Target, antibiotic biosynthesis monooxygenase from Rhodobacterales: MYVVTVSLTAVAGRAAELRAVLAENAARSVADEPGCRRFDVCETEGAPGRFFLYELYDDRAAFDSHLATPHYAVFRDRSAALVQDKEVQTHVLDPR

Starting nanobody, numbered sequentially along its chain: QVQLVESGGGLVQAGDSLTLSCAASGRTFLIDAMGWFRQHPGKEREFVASIIRVTGSTYYADSVKGRFTISRDDVKNMVYLQMNSLKPEDTAVYYCAAARFPTPGLRADEYDYWGQGTQVTVSS

Structure prediction before any mutation:
């Protein structure tokens, strides 16, 4: 399985807006994408406006398909002004 | 704030090869996809190739598939377009572009930053 992790820092004063667009994208991804197994949105304890995403896909092709969805395009457009910093990493899940 | 500077354009003969380079500077950690577009005289910019930073997934316009290769060097913050078997139809201004989110990048409106462009001229 293919794992994508994302760390995001909201622009000052925009954390609630970023949380809302992250939650919508997560919900649409799980509901509408057969290849998206899990999409967790975490807010870092003690650090308002800092988020961590754990995304689980069948494979890299499933993640590529996620990037082509209408709900991802909406998320990308709406989040552009809300995100101060972002780091995206990809991983192969150890089979257990 | 990201700045993109293209280089490597020039005048070549049909059948020749050419490598375009795009140097990214500034807040480059924000970049999650890069691409090349080109603009023929009197036409709108058209998609040429793109690459997603974290996956390395590449996309190509049908007109260049098999002849052009996009690649990148994360250490140098560089993106390259290797252009082989050049044709007079490839004559255009080539633009480097960067997006703040992972994206296939097939449309110009997906990109947040643009370079100044570099001229490629292929004579028959």
């Amino acid at each position: 399985m293919y794992v994508v992790t994302v760390s995001l820092t909201a622009v000052a004063g925009r954390a609630a807006e970023l949380r809302a667009v992250l939650a919508e994208n997560a919900a649409r991804s799980v509901a509408d994408e057969p290849g998206c197994r899990r999409f967790d949105v975490c807010e870092t304890e003690g650090a308002p406006g800092r988020f961590f995403l754990y995304e689980l896909y069948d494979d890299r092709a499933a993640f590529d398909s996620h990037l082509a969805t209408p709900h991802y395009a909406v998320f990308r457009d709406r989040s552009a002004a809300l995100v101060q910093d972002k780091e995206v990493q990809t991983h192969v899940l150890d089979p257990r | 704030q990201v700045q993109l500077v293209e280089s490597g354009g020039g005048l070549v003969q049909a059948g020749d090869s050419l490598t375009l380079s795009c140097a990214a500077s500034g807040r480059t950690f924000l970049i999650d996809a890069m691409g090349w577009f080109r603009q023929h005289p009197g036409k709108e910019r058209e998609f040429v190739a793109s690459i997603i930073r974290v996956t390395g997934s590449t996309y190509y316009a049908d007109s260049v598939k098999g002849r052009f290769t996009i690649s990148r060097d994360d250490v140098k913050n560089m993106v390259y377009l290797q252009m082989n078997s050049l044709k007079p139809e490839d004559t255009a201004v080539y633009y480097c572009a960067a997006a703040r989110f992972p994206t296939p990048g097939l449309r110009a409106d997906e990109y947040d930053y643009w370079g100044q462009g570099t001229q490629v001229t292929v004579s028959s």

Every structure and binding outcome here comes from prediction rather than experiment.

## Design 1: F29H

Q: The binder's F29, in CDR1, rests against the target's D85. What happens when it becomes histidine?

A: The design ranks better than the starting nanobody and becomes the template for further mutations. H29 hydrogen bonds to D85, and a polar ring probably suits that carboxylate better than a nonpolar one. Binder F101 and P102 also gain contact with target V83 and V88, respectively.

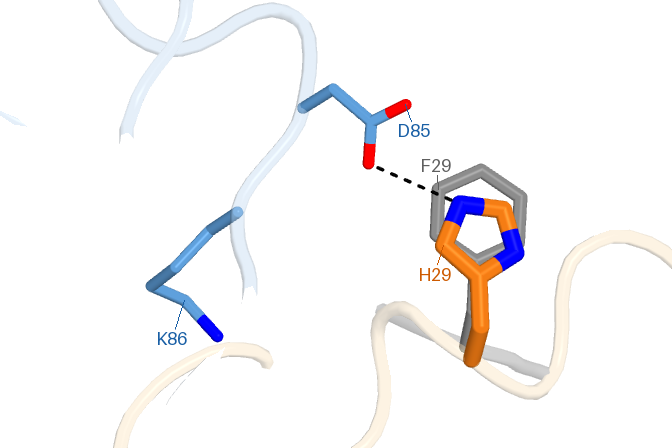
F29H beside target D85 and K86, with the old side chain gray, the new one orange and target residues blue. Dashes in these pictures mark polar contacts in a single prediction; the text goes by what most predictions agree on, which may be fewer bonds.

## Design 2: D32R/F101I

Q: D32 in CDR1 forms a salt bridge with target K86, while F101 in CDR3 lies among target F75, R76, S79, V83 and K86. How does D32R/F101I fare?

A: It scores far below the template, and no reliable pose emerges. Arginine may repel K86, and isoleucine may underfill the ring's space, but their effects cannot be separated.

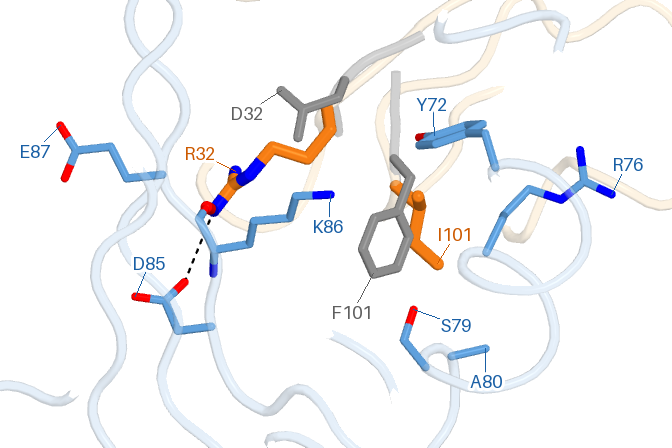
D32R/F101I with target residues including R76, S79 and K86.

## Design 3: P102I

Q: P102 in CDR3 touches target L67 and V88, and its backbone hydrogen bonds to target Y72. What does isoleucine do here?

A: P102I is predicted to destabilize the complex greatly. The contacts do not explain this, since I102 keeps them all and adds target F63. Proline's rigid ring may help hold the loop in shape.

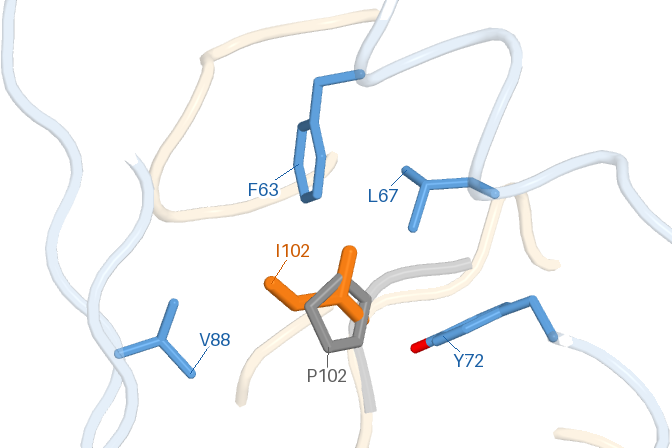
P102I with target F63, L67, Y72 and V88.

## Design 4: Y59K/P102R

Q: Y59 in CDR2 only grazes target D64, whereas binder P102 engages target L67, Y72 and V88. What follows from Y59K/P102R?

A: The pair underperforms badly in silico. The binder cannot be placed with confidence, so its contacts are unknown. Losing the proline is a plausible cause, given P102I, though Y59K may contribute.

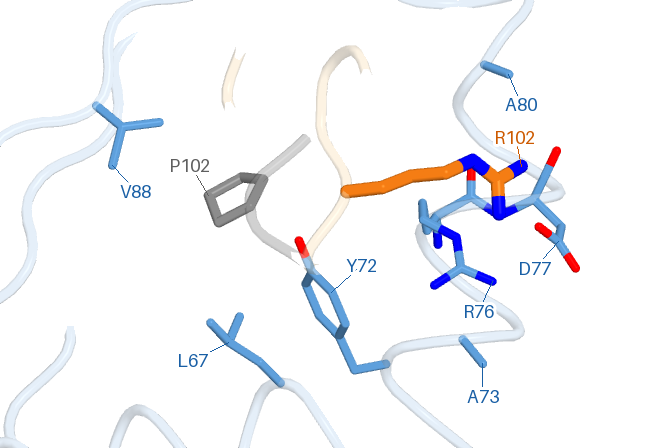
P102R laid onto the earlier design's pose, with target residues including L67, Y72 and V88.

## Design 5: T55Q/F101D

Q: T55 in CDR2 leans on target R60 and F63, with a backbone hydrogen bond to R60. Binder F101 sits by target F75, S79, V83 and the basic R76 and K86. How does T55Q/F101D compare?

A: It ranks far worse. Q55 keeps the old contacts and adds a hydrogen bond to target D64. D101 forms salt bridges with R76 and K86 but leaves F75, S79 and V83, and binder R100 and T103 lose hydrogen bonds to V83 and R76, respectively. Charge pairing probably cannot replace aromatic packing here, although F101D is not tested alone.

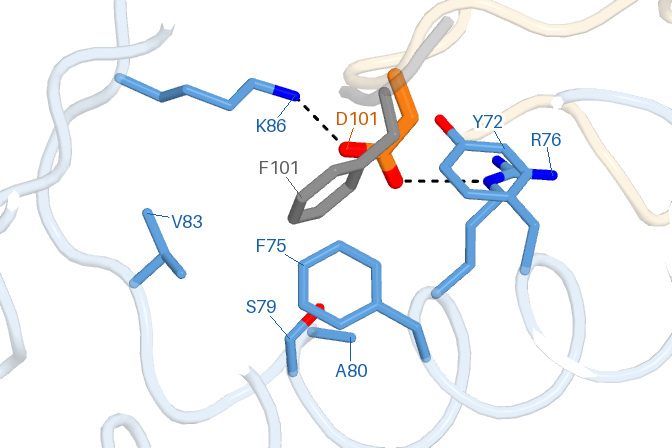
F101D with target residues including F75, R76 and K86.

## Design 6: D32Q

Q: Binder D32 pairs its negative charge with target K86. What is the effect of neutral glutamine?

A: D32Q scores below the template. Q32 touches target V88, but the salt bridge disappears, as does the backbone hydrogen bond between binder R100 and K86. The charge pair appears to be worth more than the new packing.

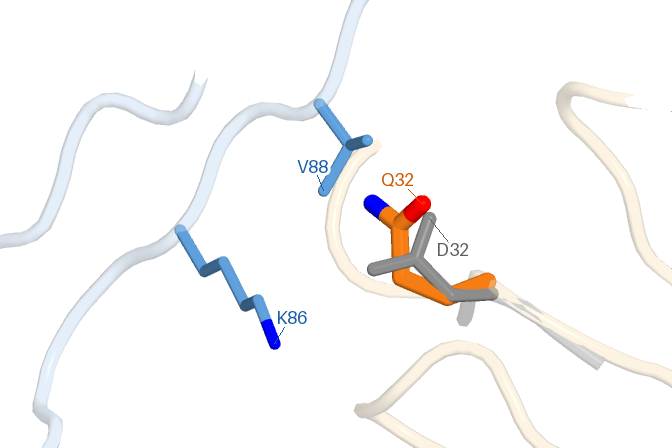
D32Q with target K86 and V88.

## Design 7: T55S

Q: Binder T55 contacts R60 and F63 on a target helix. What if serine takes its place, removing a methyl group?

A: The design ranks about level with the template, which keeps T55. S55 retains the packing and the backbone hydrogen bond to R60, so the methyl seems dispensable. New contacts nearby, including binder I52 with target L67, bring no clear net gain.

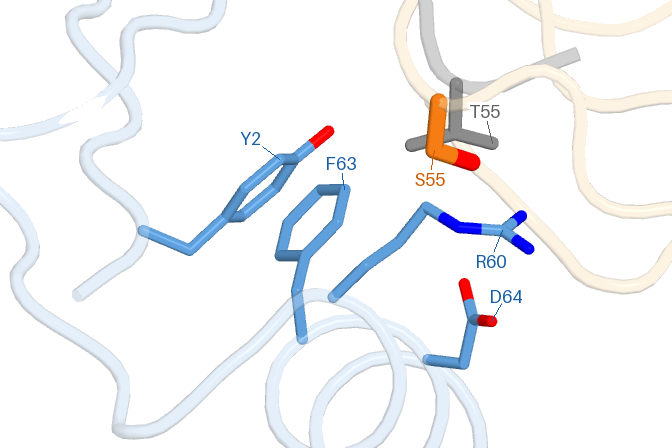
T55S with target Y2, R60, F63 and D64.

## Design 8: F101T/P102Y

Q: Binder F101 and P102 together cover a target patch that includes L67, F75, R76 and V88. What comes of F101T/P102Y, which shifts the aromatic ring along by one position?

A: A large destabilization of the complex is predicted, and the pose is uncertain. Threonine may be too small for its site and tyrosine may disturb the loop, but neither can be singled out.

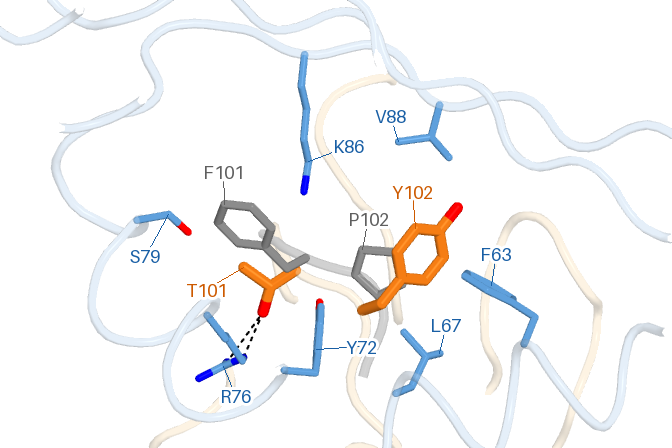
F101T/P102Y with target residues including L67, Y72, R76 and V88.

## Design 9: T103R

Q: T103 in CDR3 hydrogen bonds to target R76. How does arginine perform in its place?

A: It underperforms by a wide margin in silico. R103 lies against R76 without the hydrogen bond, bringing positive charges together. Binder F101 also loses target S79 and V83, and binder P102 loses target V88, suggesting that repulsion unsettles the loop.

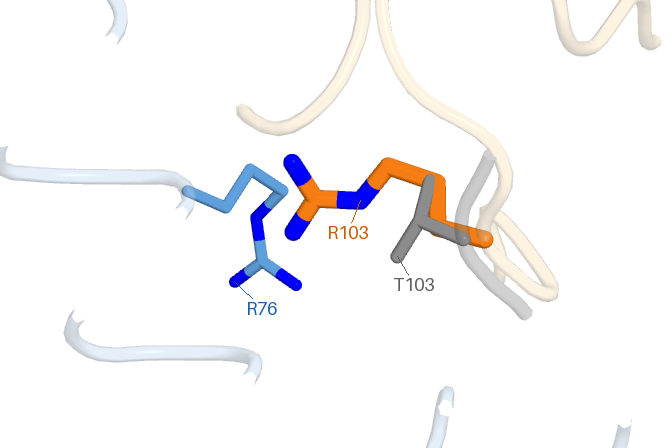
T103R with target R76.

## Design 10: L30F/D32T

Q: In CDR1, L30 rests on target D85 and D32 pairs with target K86. Where does L30F/D32T rank?

A: It ranks worse than the template. F30 reaches target Q84 as well as D85, but T32 merely brushes K86 and target V88, and CDR3 loses some packing. The missing salt bridge is a likely cause, as with D32Q, though L30F's share is unknown.

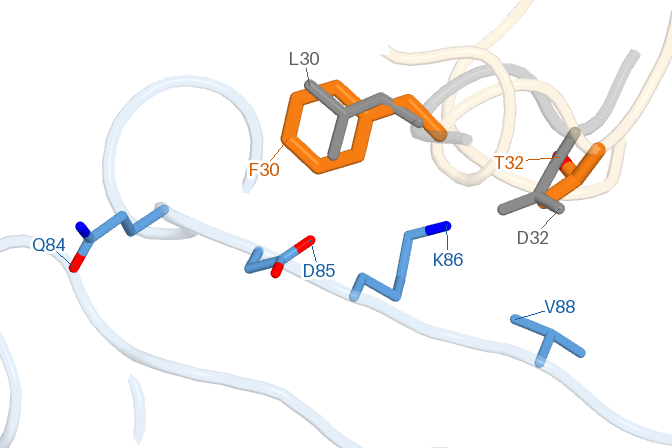
L30F/D32T with target Q84, D85, K86 and V88.

## Design 11: H29N/T103I

Q: Binder H29 and T103 hydrogen bond to target D85 and R76, respectively. What does H29N/T103I do?

A: It is predicted to destabilize the complex. N29 still bonds to D85, while I103 trades the hydrogen bond for packing against R76. Binder F101, P102 and E110 lose packing with target V83, V88 and R76, respectively. That looser fit may explain the result, but it cannot be assigned to either mutation.

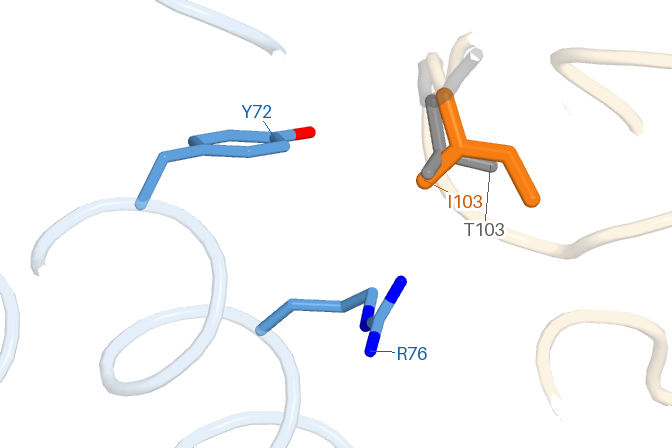
T103I with target Y72 and R76.

## Design 12: R27K/P102R

Q: R27 in CDR1 makes a salt bridge with target D85, and binder P102 meets target L67, Y72 and V88. How does R27K/P102R turn out?

A: This design scores far below the template. K27 has no lasting target contact. R102 keeps L67 and Y72, adds target F63 and forms a salt bridge with target E55, but leaves V88. The new bridge apparently cannot offset losing the proline, the D85 bridge or both.

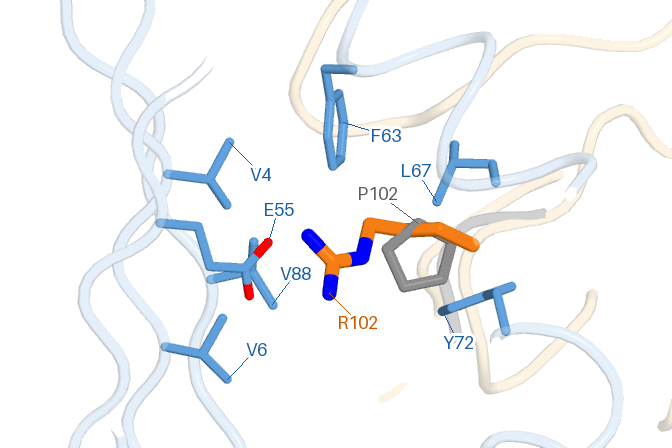
P102R with target residues including E55, F63, L67 and Y72.

## Design 13: V54P/F101W

Q: V54 in CDR2 lies on target V88 and T90, with a backbone hydrogen bond to T90. Binder F101 contacts target F75, R76, S79, V83 and K86. What results from V54P/F101W?

A: The pair outperforms the template in silico, and both mutations are carried forward. P54 keeps the V88 contact and the T90 bond. W101 gives up V83 but reaches target V6, L8 and V88 and hydrogen bonds to S79. The larger ring probably fills this hydrophobic pocket more fully, though proline may also help by stiffening CDR2.

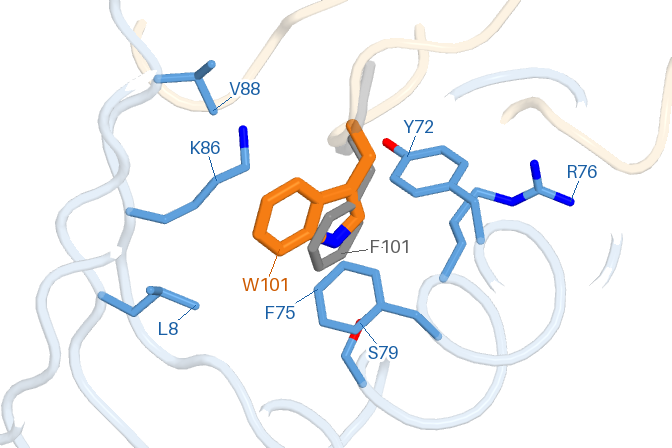
F101W with target residues including L8, F75, S79 and V88.

## Design 14: D32Y/P104F

Q: Binder D32 now touches target V88 besides pairing with target K86, and P104 in CDR3 sits against target L67. What happens with D32Y/P104F?

A: The design ranks far worse and yields no dependable pose. Removing the acid at position 32 again seems costly, and either bulky ring might also crowd the interface.

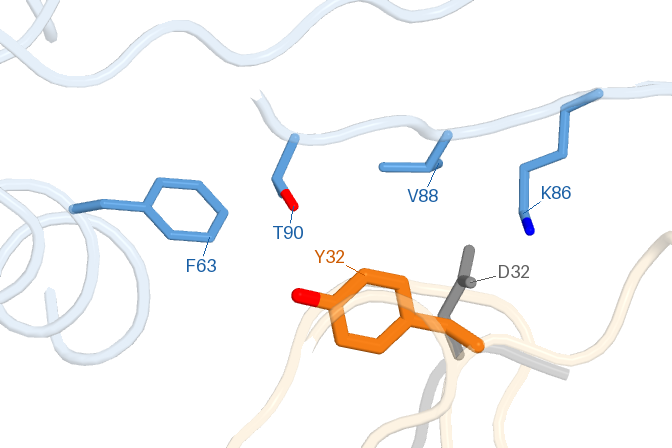
D32Y with target F63, K86, V88 and T90.

## Design 15: T103I/P104R

Q: Binder T103 hydrogen bonds to target R76, and its neighbor P104 touches target L67. What is the effect of T103I/P104R?

A: It is predicted to stabilize the complex and becomes the template. I103 lies against R76, while R104 hydrogen bonds to the backbone of target D64 and touches target A68. Binder P102 gains target F63, and binder W101 loses its bond to target S79. R104's hold on the helix may drive the gain, but neither mutation is tested alone.

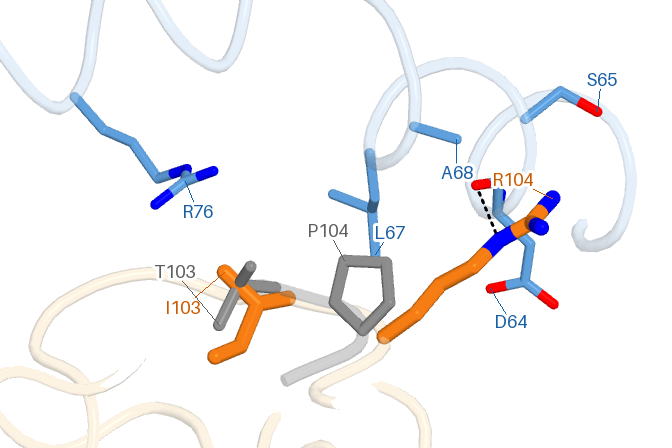
T103I/P104R with target D64, S65, L67, A68 and R76.

## Design 16: R104G

Q: Binder R104 reaches target A68 and the backbone of target D64. How does glycine compare?

A: R104G scores below the template, so arginine stays. G104 loses both contacts and only skims target L67. This suggests that the arginine side chain contributes, although glycine's flexibility could also loosen the loop.

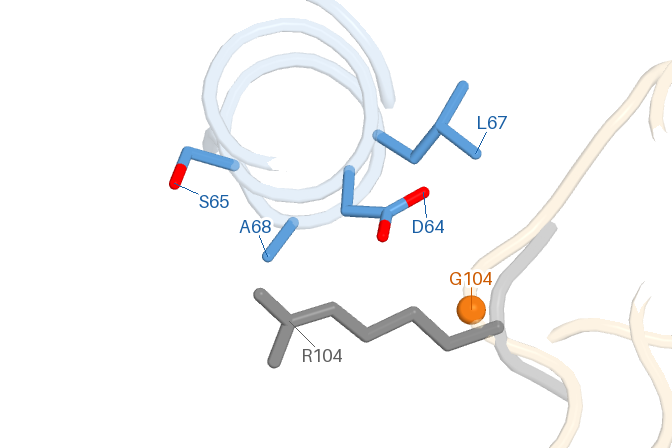
R104G with target D64, S65, L67 and A68.

## What this target wants

The best is design 15, which carries F29H/V54P/F101W/T103I/P104R and ranks far better than the starting nanobody, with a confidently predicted interface.

Its sequence: QVQLVESGGGLVQAGDSLTLSCAASGRTHLIDAMGWFRQHPGKEREFVASIIRPTGSTYYADSVKGRFTISRDDVKNMVYLQMNSLKPEDTAVYYCAAARWPIRGLRADEYDYWGQGTQVTVSS

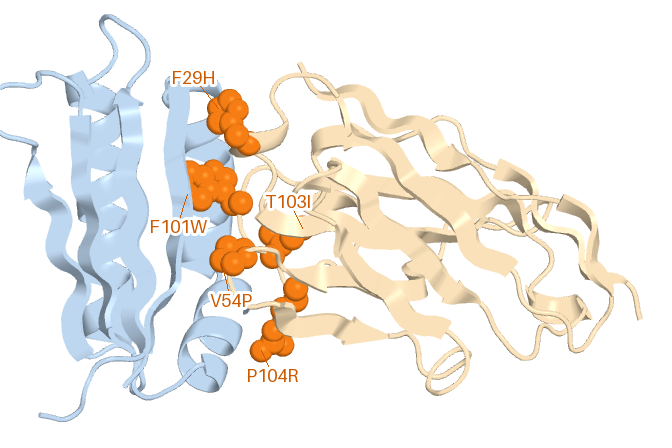
The whole final complex, with the target pale blue, the binder pale orange and side chains that differ from the start as orange spheres.

In CDR3, the predictions favor a large aromatic at 101, with tryptophan reaching target V6, L8, F75 and V88, followed by proline at 102 against target F63, L67 and V88. Next, they favor an uncharged residue at 103 beside target R76, and arginine at 104 to reach the backbone of target D64.

In CDR1, they favor polar partners for the target's strand: arginine at 27 and histidine at 29 for target D85, and aspartate at 32 for target K86. In CDR2, proline fits at 54 against target V88, and either threonine or serine serves at 55 by target R60 and F63.

The predictions argue against replacing binder P102 or D32, putting a smaller or acidic residue at 101, or placing a positive charge at 103, though the evidence at 101 comes only from paired mutations. New contacts, even salt bridges, do not rescue the designs that give up these features.